Target, a DUF995 domain-containing protein: MKSSHLAVLVTILSAAFSTTQATADPKPQNAAVPAAQELANLYGGKTQIWKKCQGGVYYGPRWEAQGYCAQHPNSVGVGKWHIDGRGRVCQKMTWYHSKDGALIAKEGEEECISHLQAADGIVWRSWPKDREWWKATNSVSLEKGFKFKSKIRRLRKKLKV

Starting minibinder: MTNDEFVDMLRDAAAGRKTVRSIAVLVGVAKDQLKMMDDPARDNIADDMGPGMSPEDRRDYEELRDAYDELSRKLQARIAAGEPADALDPQ

Predicted complex (target, then binder):
Amino acid sequence: MKSSHLAVLVTILSAAFSTTQATADPKPQNAAVPAAQELANLYGGKTQIWKKCQGGVYYGPRWEAQGYCAQHPNSVGVGKWHIDGRGRVCQKMTWYHSKDGALIAKEGEEECISHLQAADGIVWRSWPKDREWWKATNSVSLEKGFKFKSKIRRLRKKLKV
Amino acid sequence: MTNDEFVDMLRDAAAGRKTVRSIAVLVGVAKDQLKMMDDPARDNIADDMGPGMSPEDRRDYEELRDAYDELSRKLQARIAAGEPADALDPQ
């Protein structure tokens, strides 16, 4: 896996790819950049599930993003998200854990998910470094609510982040 | 982005020459943010400080609400004046 940003970034990409063995859909034809309001509705107040790591990233108010991955149960992600007006939902996370009593902070790169809206109103998305497109409208992996809230809050209090 | 940066974006849109369509998009996005901040389920759940927002969270909400109210008022005035979606603010 070429993801250089730690197990968390690799886990995110792996979860997106590992949910199916079927061929991903090609870039939707006759599609346009969705309005920022459409993307705000798709992501705001929802958790993007990472099935393989039994975790995810919550896209919250004040443009805060918070993440957890059970494969790294002592680590918590804290960051920001935004919509760039060109069909992308972007996030930049810092992942924190404790090692030998010291706080370790790994600042990630900004990652932007690209979106296109087909003529039928269905929004499709493609992750960074991925040429494949996946349905975002009614996606089962974008779950309403702040999943993993208790785990994330506990870790943030423990790590003081 | 931060809440402050988003508030600045709304204020810049209110002061600048923007299309009715651009303003409408920003008003919609801001409304979604305010809705998440003012979620009744959060207000009715005892959190770290009990029901309601912390002082810092309240300040963020009020800053965004004030910028939203101003931009929304401008949008409504332009709609009432019959301006088409692609019209630039005449200033």

All structures and effects on binding described here are computed predictions, not measurements.

## Trial 1: M1I+M36H

With the starting binder as the parent, what does M1I+M36H do?

Result: The pair is predicted to be very harmful. In the parent, M1 rests against target W63 and H82 and shares a backbone hydrogen bond with W81, while binder M36 covers target G44, G60 and P61. The variant cannot be placed reliably on the target. Flexible methionine may fit these surfaces better, but either edit could be responsible.

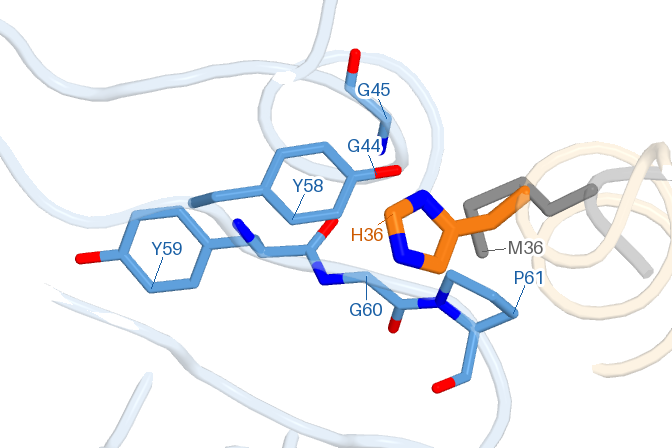
M36H overlaid on the parent's pose near target G44, G60 and P61, with the old side chain gray, the new one orange and target residues blue. Only one of the repeated predictions is pictured each time, with dashes for its possible hydrogen bonds; the discussion ignores those that don't recur across predictions.

## Trial 2: N3I+Q33E

How does the binder fare with N3I+Q33E?

Result: These edits are predicted to be very harmful. Binder N3 only grazes target R62 and W63, whereas binder Q33 hydrogen-bonds to the R62 backbone and lies against W63. No dependable complex emerges. Its closer involvement makes Q33 the likelier cause, though this trial cannot separate the edits.

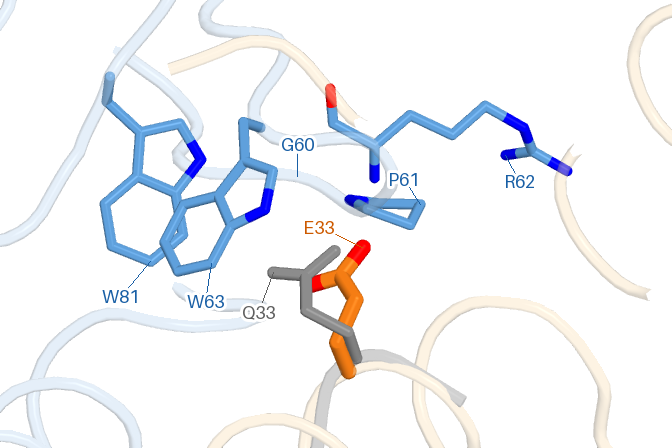
Q33E overlaid on the parent's pose beside target P61, R62 and W63.

## Trial 3: G28N+M37A

What follows from G28N+M37A, both in the binder's second helix?

Result: A strongly harmful effect is predicted. Binder G28 scarcely reaches target Q37, while binder M37 leans on target R62. The variant's placement is uncertain. Alanine may be too short to reach R62, or asparagine may crowd a spot that had no side chain.

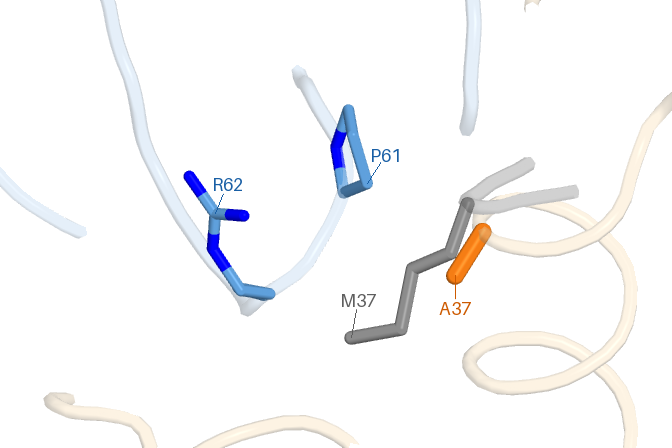
M37A beside target P61 and R62.

## Trial 4: M37R

What does M37R do alone?

Result: It is predicted to be very harmful. The methionine lying against target R62 becomes positively charged, and no clear binding arrangement remains. Repulsion between the arginines is plausible, and a preference for a long, uncharged side chain would also fit trial 3.

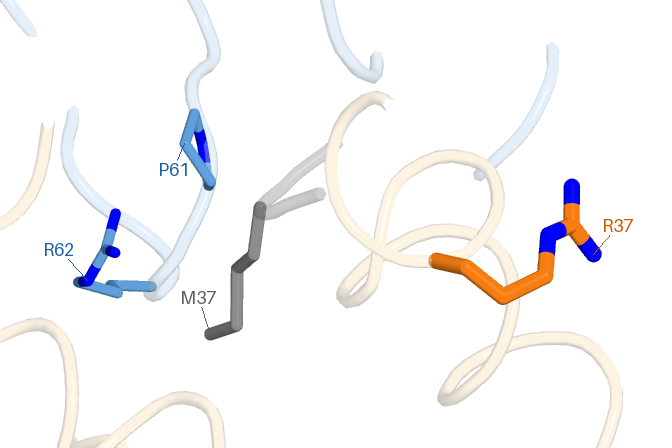
M37R superimposed on the parent's pose near target P61 and R62.

## Trial 5: Q33E

What happens with Q33E by itself?

Result: This single edit is predicted to be very harmful. The binder again lacks a reliable placement, even without N3I. Glutamate has nearly glutamine's shape, but it is charged and cannot donate a hydrogen bond. That probably makes it a poor partner for the backbone of target R62 and the ring of W63.

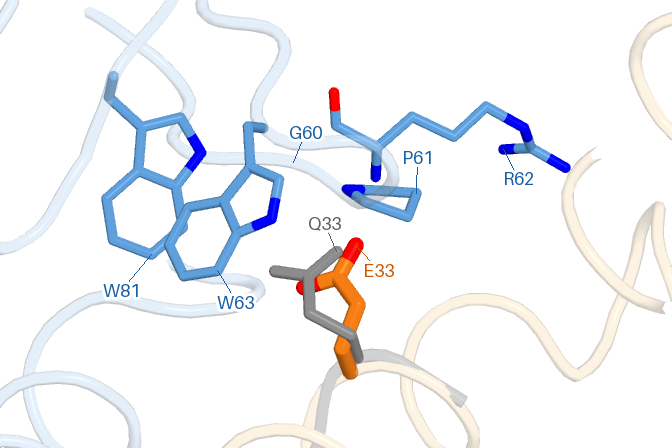
Q33E superimposed on the parent's pose among target P61, R62, W63 and W81.

## Trial 6: M49E

What is the effect of M49E, in a binder loop?

Result: The edit is predicted to be helpful, and the variant becomes the parent. M49 has no consistent partner on the target, but E49 forms a salt bridge with target R153. An acid likely suits this spot because it can pair with the positive charge on that target helix.

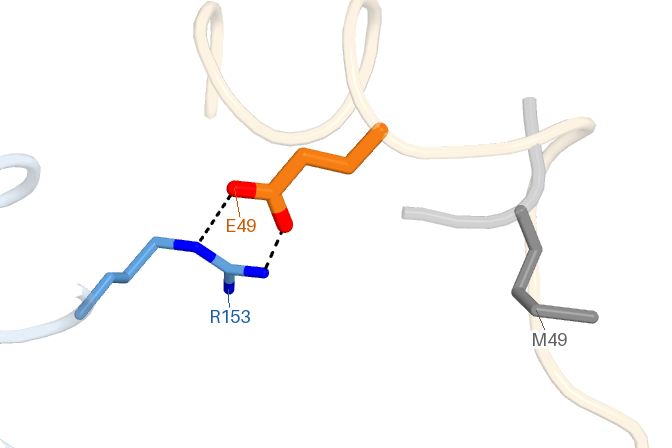
M49E beside target R153, with the old binder overlaid on the new pose.

## Trial 7: G28T+Q33I

How does the new parent respond to G28T+Q33I?

Result: The combination is predicted to be severely harmful. The variant has no trustworthy docked position. Isoleucine cannot reproduce the side-chain hydrogen bond from binder Q33 to the target R62 backbone, which may explain the loss, although threonine's added bulk near target Q37 could contribute.

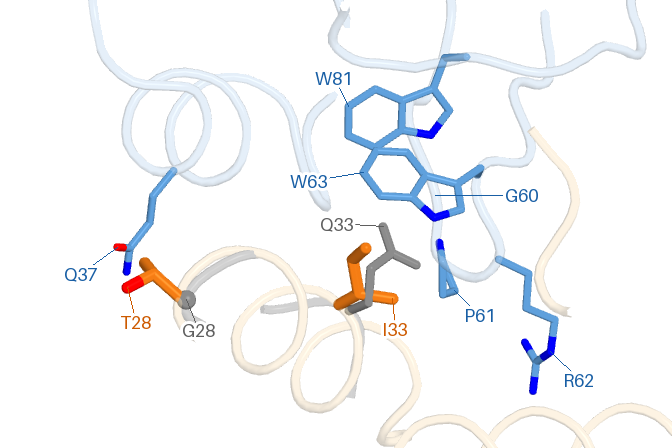
G28T+Q33I overlaid on the parent's pose near target Q37, R62 and W63.

## Trial 8: V25D

What comes of V25D, in the binder's second helix?

Result: A helpful effect is predicted, and the edit is carried forward. V25 only brushes target A36 and Q37. D25 sits against target A35 and A36 and hydrogen-bonds to the backbone of A36 and Q37. These residues begin a target helix, where exposed backbone NH groups probably welcome a small acid.

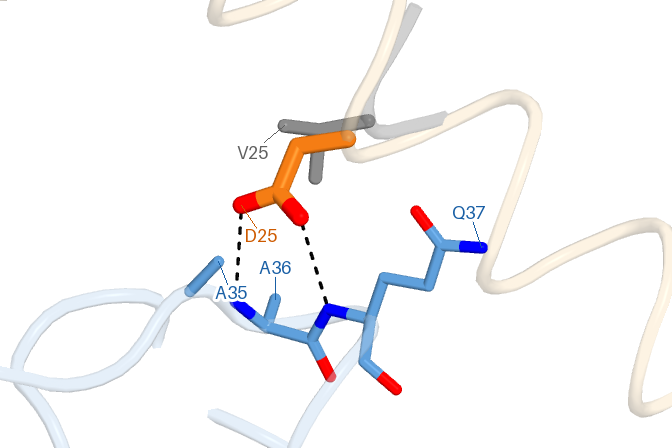
V25D beside target A35, A36 and Q37.

## Trial 9: N3L+N44Y

What if two binder asparagines change, as N3L+N44Y?

Result: This is predicted to be harmful. Binder position 3 lies against target R62 both before and after. N44 has a hydrogen bond involving backbone with target K149, whereas Y44 rests on target Y58 and F146. Binder I45 and D47 gain contacts with K149, but binder R21 approaches the like-charged target R86. That repulsion may offset the gains, though the contacts give no clear explanation.

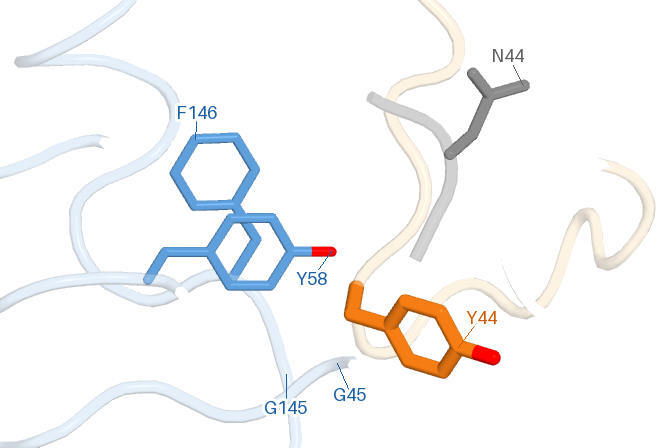
N44Y near target Y58 and F146, with the old binder overlaid on the new pose.

## Trial 10: D47N

What does swapping an acid for its amide, D47N, do?

Result: The swap is predicted to be very harmful. Binder D47 forms a salt bridge with target R153, while N47 finds no lasting contact. Binder V29 also loses touch with target A40. Since the side chain hardly changes in size, the negative charge appears to be what matters.

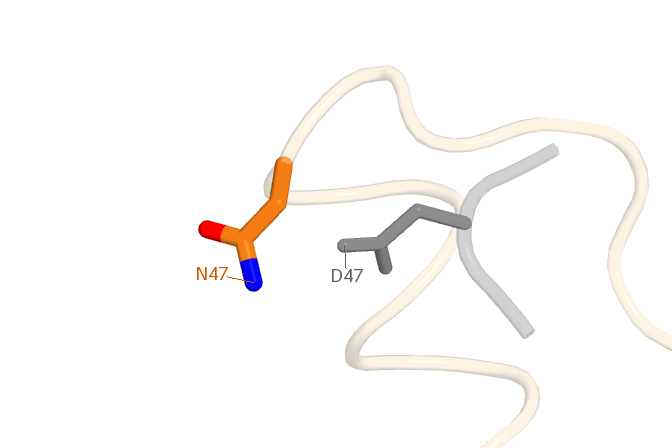
D47N with the old binder overlaid on the new pose and no target residue near enough to draw.

## Trial 11: Q33F

How does an aromatic ring fare in Q33F?

Result: The prediction is strongly harmful. Although binder position 33 adjoins target W63, no convincing complex forms. Phenylalanine is bulkier than glutamine and, like glutamate and isoleucine, offers no side-chain donor to the target R62 backbone. That shared lack may explain all three.

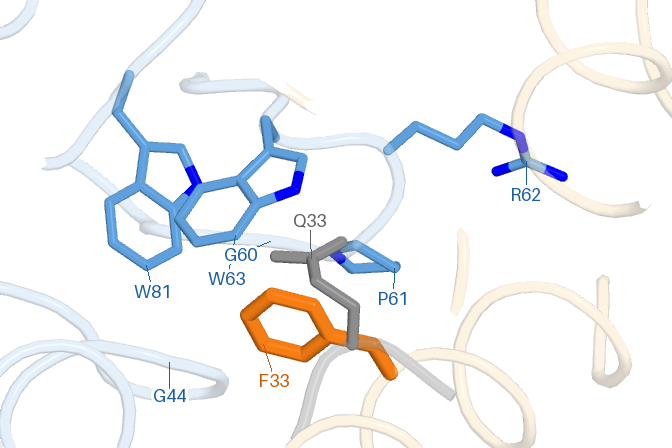
Q33F among target G44, P61, R62, W63 and W81.

## Trial 12: A24R+V29A

What happens when A24R+V29A enlarges one side chain and trims another?

Result: Together they are predicted to be very harmful. Binder A24 hardly meets target Q37, but binder V29 nestles among target A36, Q37, A40 and W63. The variant cannot be positioned with confidence. Alanine may leave that largely nonpolar patch underfilled, though the new arginine cannot be ruled out.

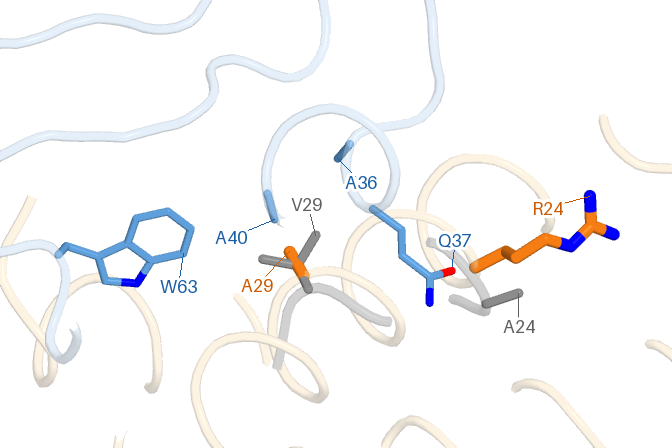
A24R+V29A near target A36, Q37, A40 and W63.

## Trial 13: P40D+N44D

What do two more acids in the second helix, P40D+N44D, do?

Result: They are predicted to be helpful, and both join the parent. Where P40 has no regular contact, D40 hydrogen-bonds to target Y58 and touches P61. D44 replaces the hydrogen bond to target K149 with salt bridges to K149 and R153. Binder Q33 and M37 now also reach target P61, and binder D47 pairs with K149. Charge matching probably contributes, but neither edit is tested alone.

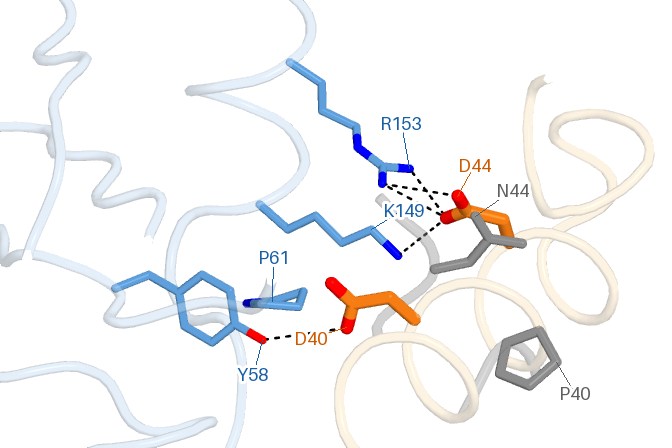
P40D+N44D with target Y58, P61, K149 and R153.

## Trial 14: V29L

What does one extra carbon do in V29L?

Result: The edit is predicted to be harmful. L29 keeps valine's contacts with target A36 and W63 but loses Q37 and A40. Binder Q33 gains a hydrogen bond to the target W63 backbone, while binder D25 loses its bonds to A36 and Q37. The longer side chain may nudge the binder off this target helix.

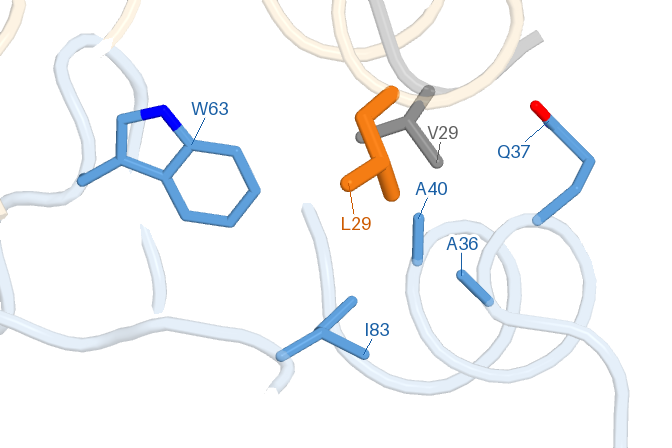
V29L among target A36, Q37, A40, W63 and I83.

## Trial 15: D32S+D57V

How does removing two acids with D32S+D57V turn out?

Result: The pair is predicted to be helpful and is kept. Binder position 32 stays at the fringe of target A40 and N41. V57 still lies against target R62, and although the D57 salt bridge is gone, binder E56 forms one instead. Valine may support the arginine's hydrocarbon stem while its neighbor meets the charge, but D32S could also account for the gain.

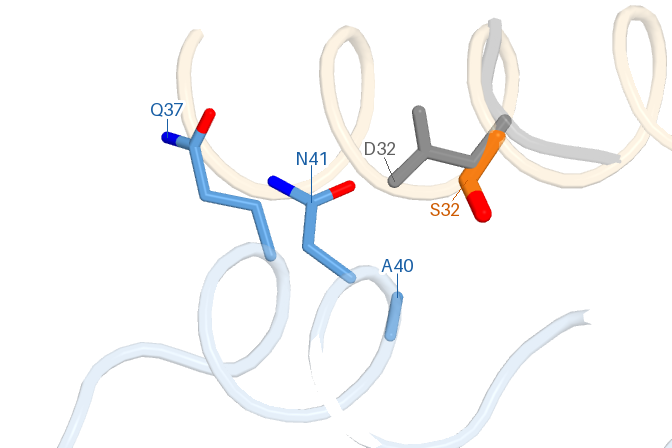
D32S near target Q37, A40 and N41.

## Trial 16: G28E+D44K

What is the effect of G28E+D44K?

Result: The edits are predicted to be harmless but no gain, so the parent stays. E28 makes fuller contact with target Q37 than glycine does, while K44 gives up the salt bridges to target K149 and R153. Other contacts lapse, including the hydrogen bond from binder D40 to target Y58, but binder D47 picks up R153. The gains may balance the losses.

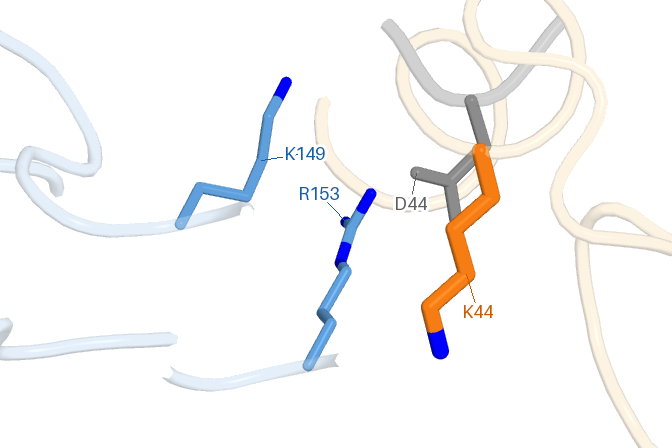
D44K beside target K149 and R153.

## Trial 17: T2E

What does T2E do near the binder's N terminus?

Result: It is predicted to be essentially neutral and is not kept. T2 only skims target W63 and K80, whereas E2 forms a salt bridge with K80. A charge pair on a presumably mobile, water-exposed end may be worth little.

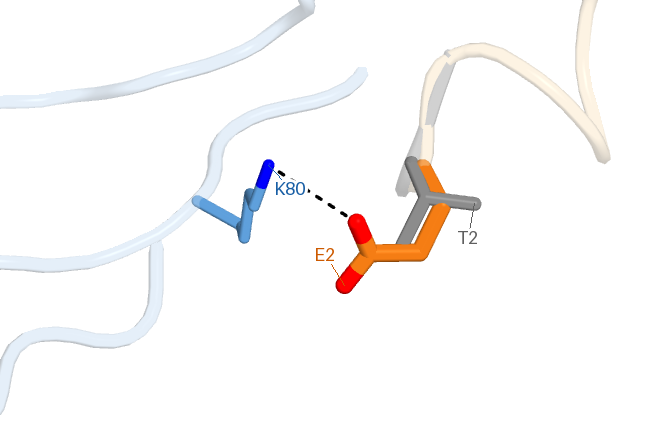
T2E beside target K80.

## What the target wants

The best design carries V25D+D32S+P40D+N44D+M49E+D57V. It has a confidently modelled interface and is predicted to be far better than the start.

Final sequence: MTNDEFVDMLRDAAAGRKTVRSIADLVGVAKSQLKMMDDDARDDIADDEGPGMSPEVRRDYEELRDAYDELSRKLQARIAAGEPADALDPQ

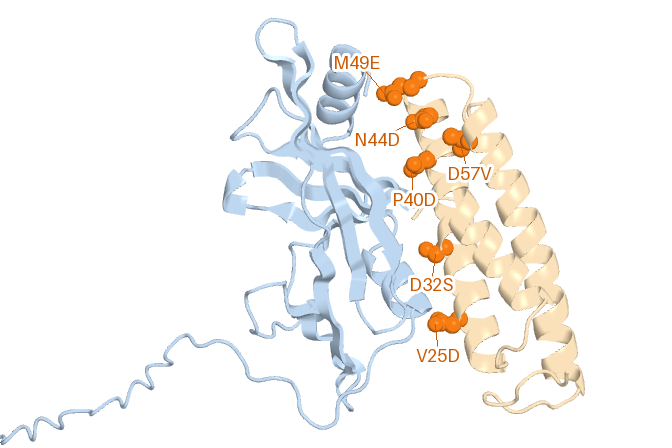
The whole final complex, with the target pale blue, the binder pale orange and side chains that differ from the start as orange spheres.

The predictions favor a binder centered on the target's G60 to W63 stretch. Glutamine at binder position 33, which bonds to the backbone there, is preferred over glutamate or phenylalanine. Valine seems the best size at 29. Binder M1, M36 and M37 supply nonpolar contact, although M1 and M36 are only changed together.

Around this core, the predictions favor well-placed binder acids: D25 at the start of the target helix bearing A36, and D47 and E49 facing target K149 and R153. Binder D40 and D44 help as a pair, though D44 appears replaceable. Target R62 seems best served by both nonpolar contact, from binder M37 and V57, and acids, from binder E56 and D60.

The predictions argue against removing the hydrogen-bond donor at binder position 33, resizing 29, putting arginine at 37 or neutralizing 47. An added salt bridge does not by itself ensure better predicted binding.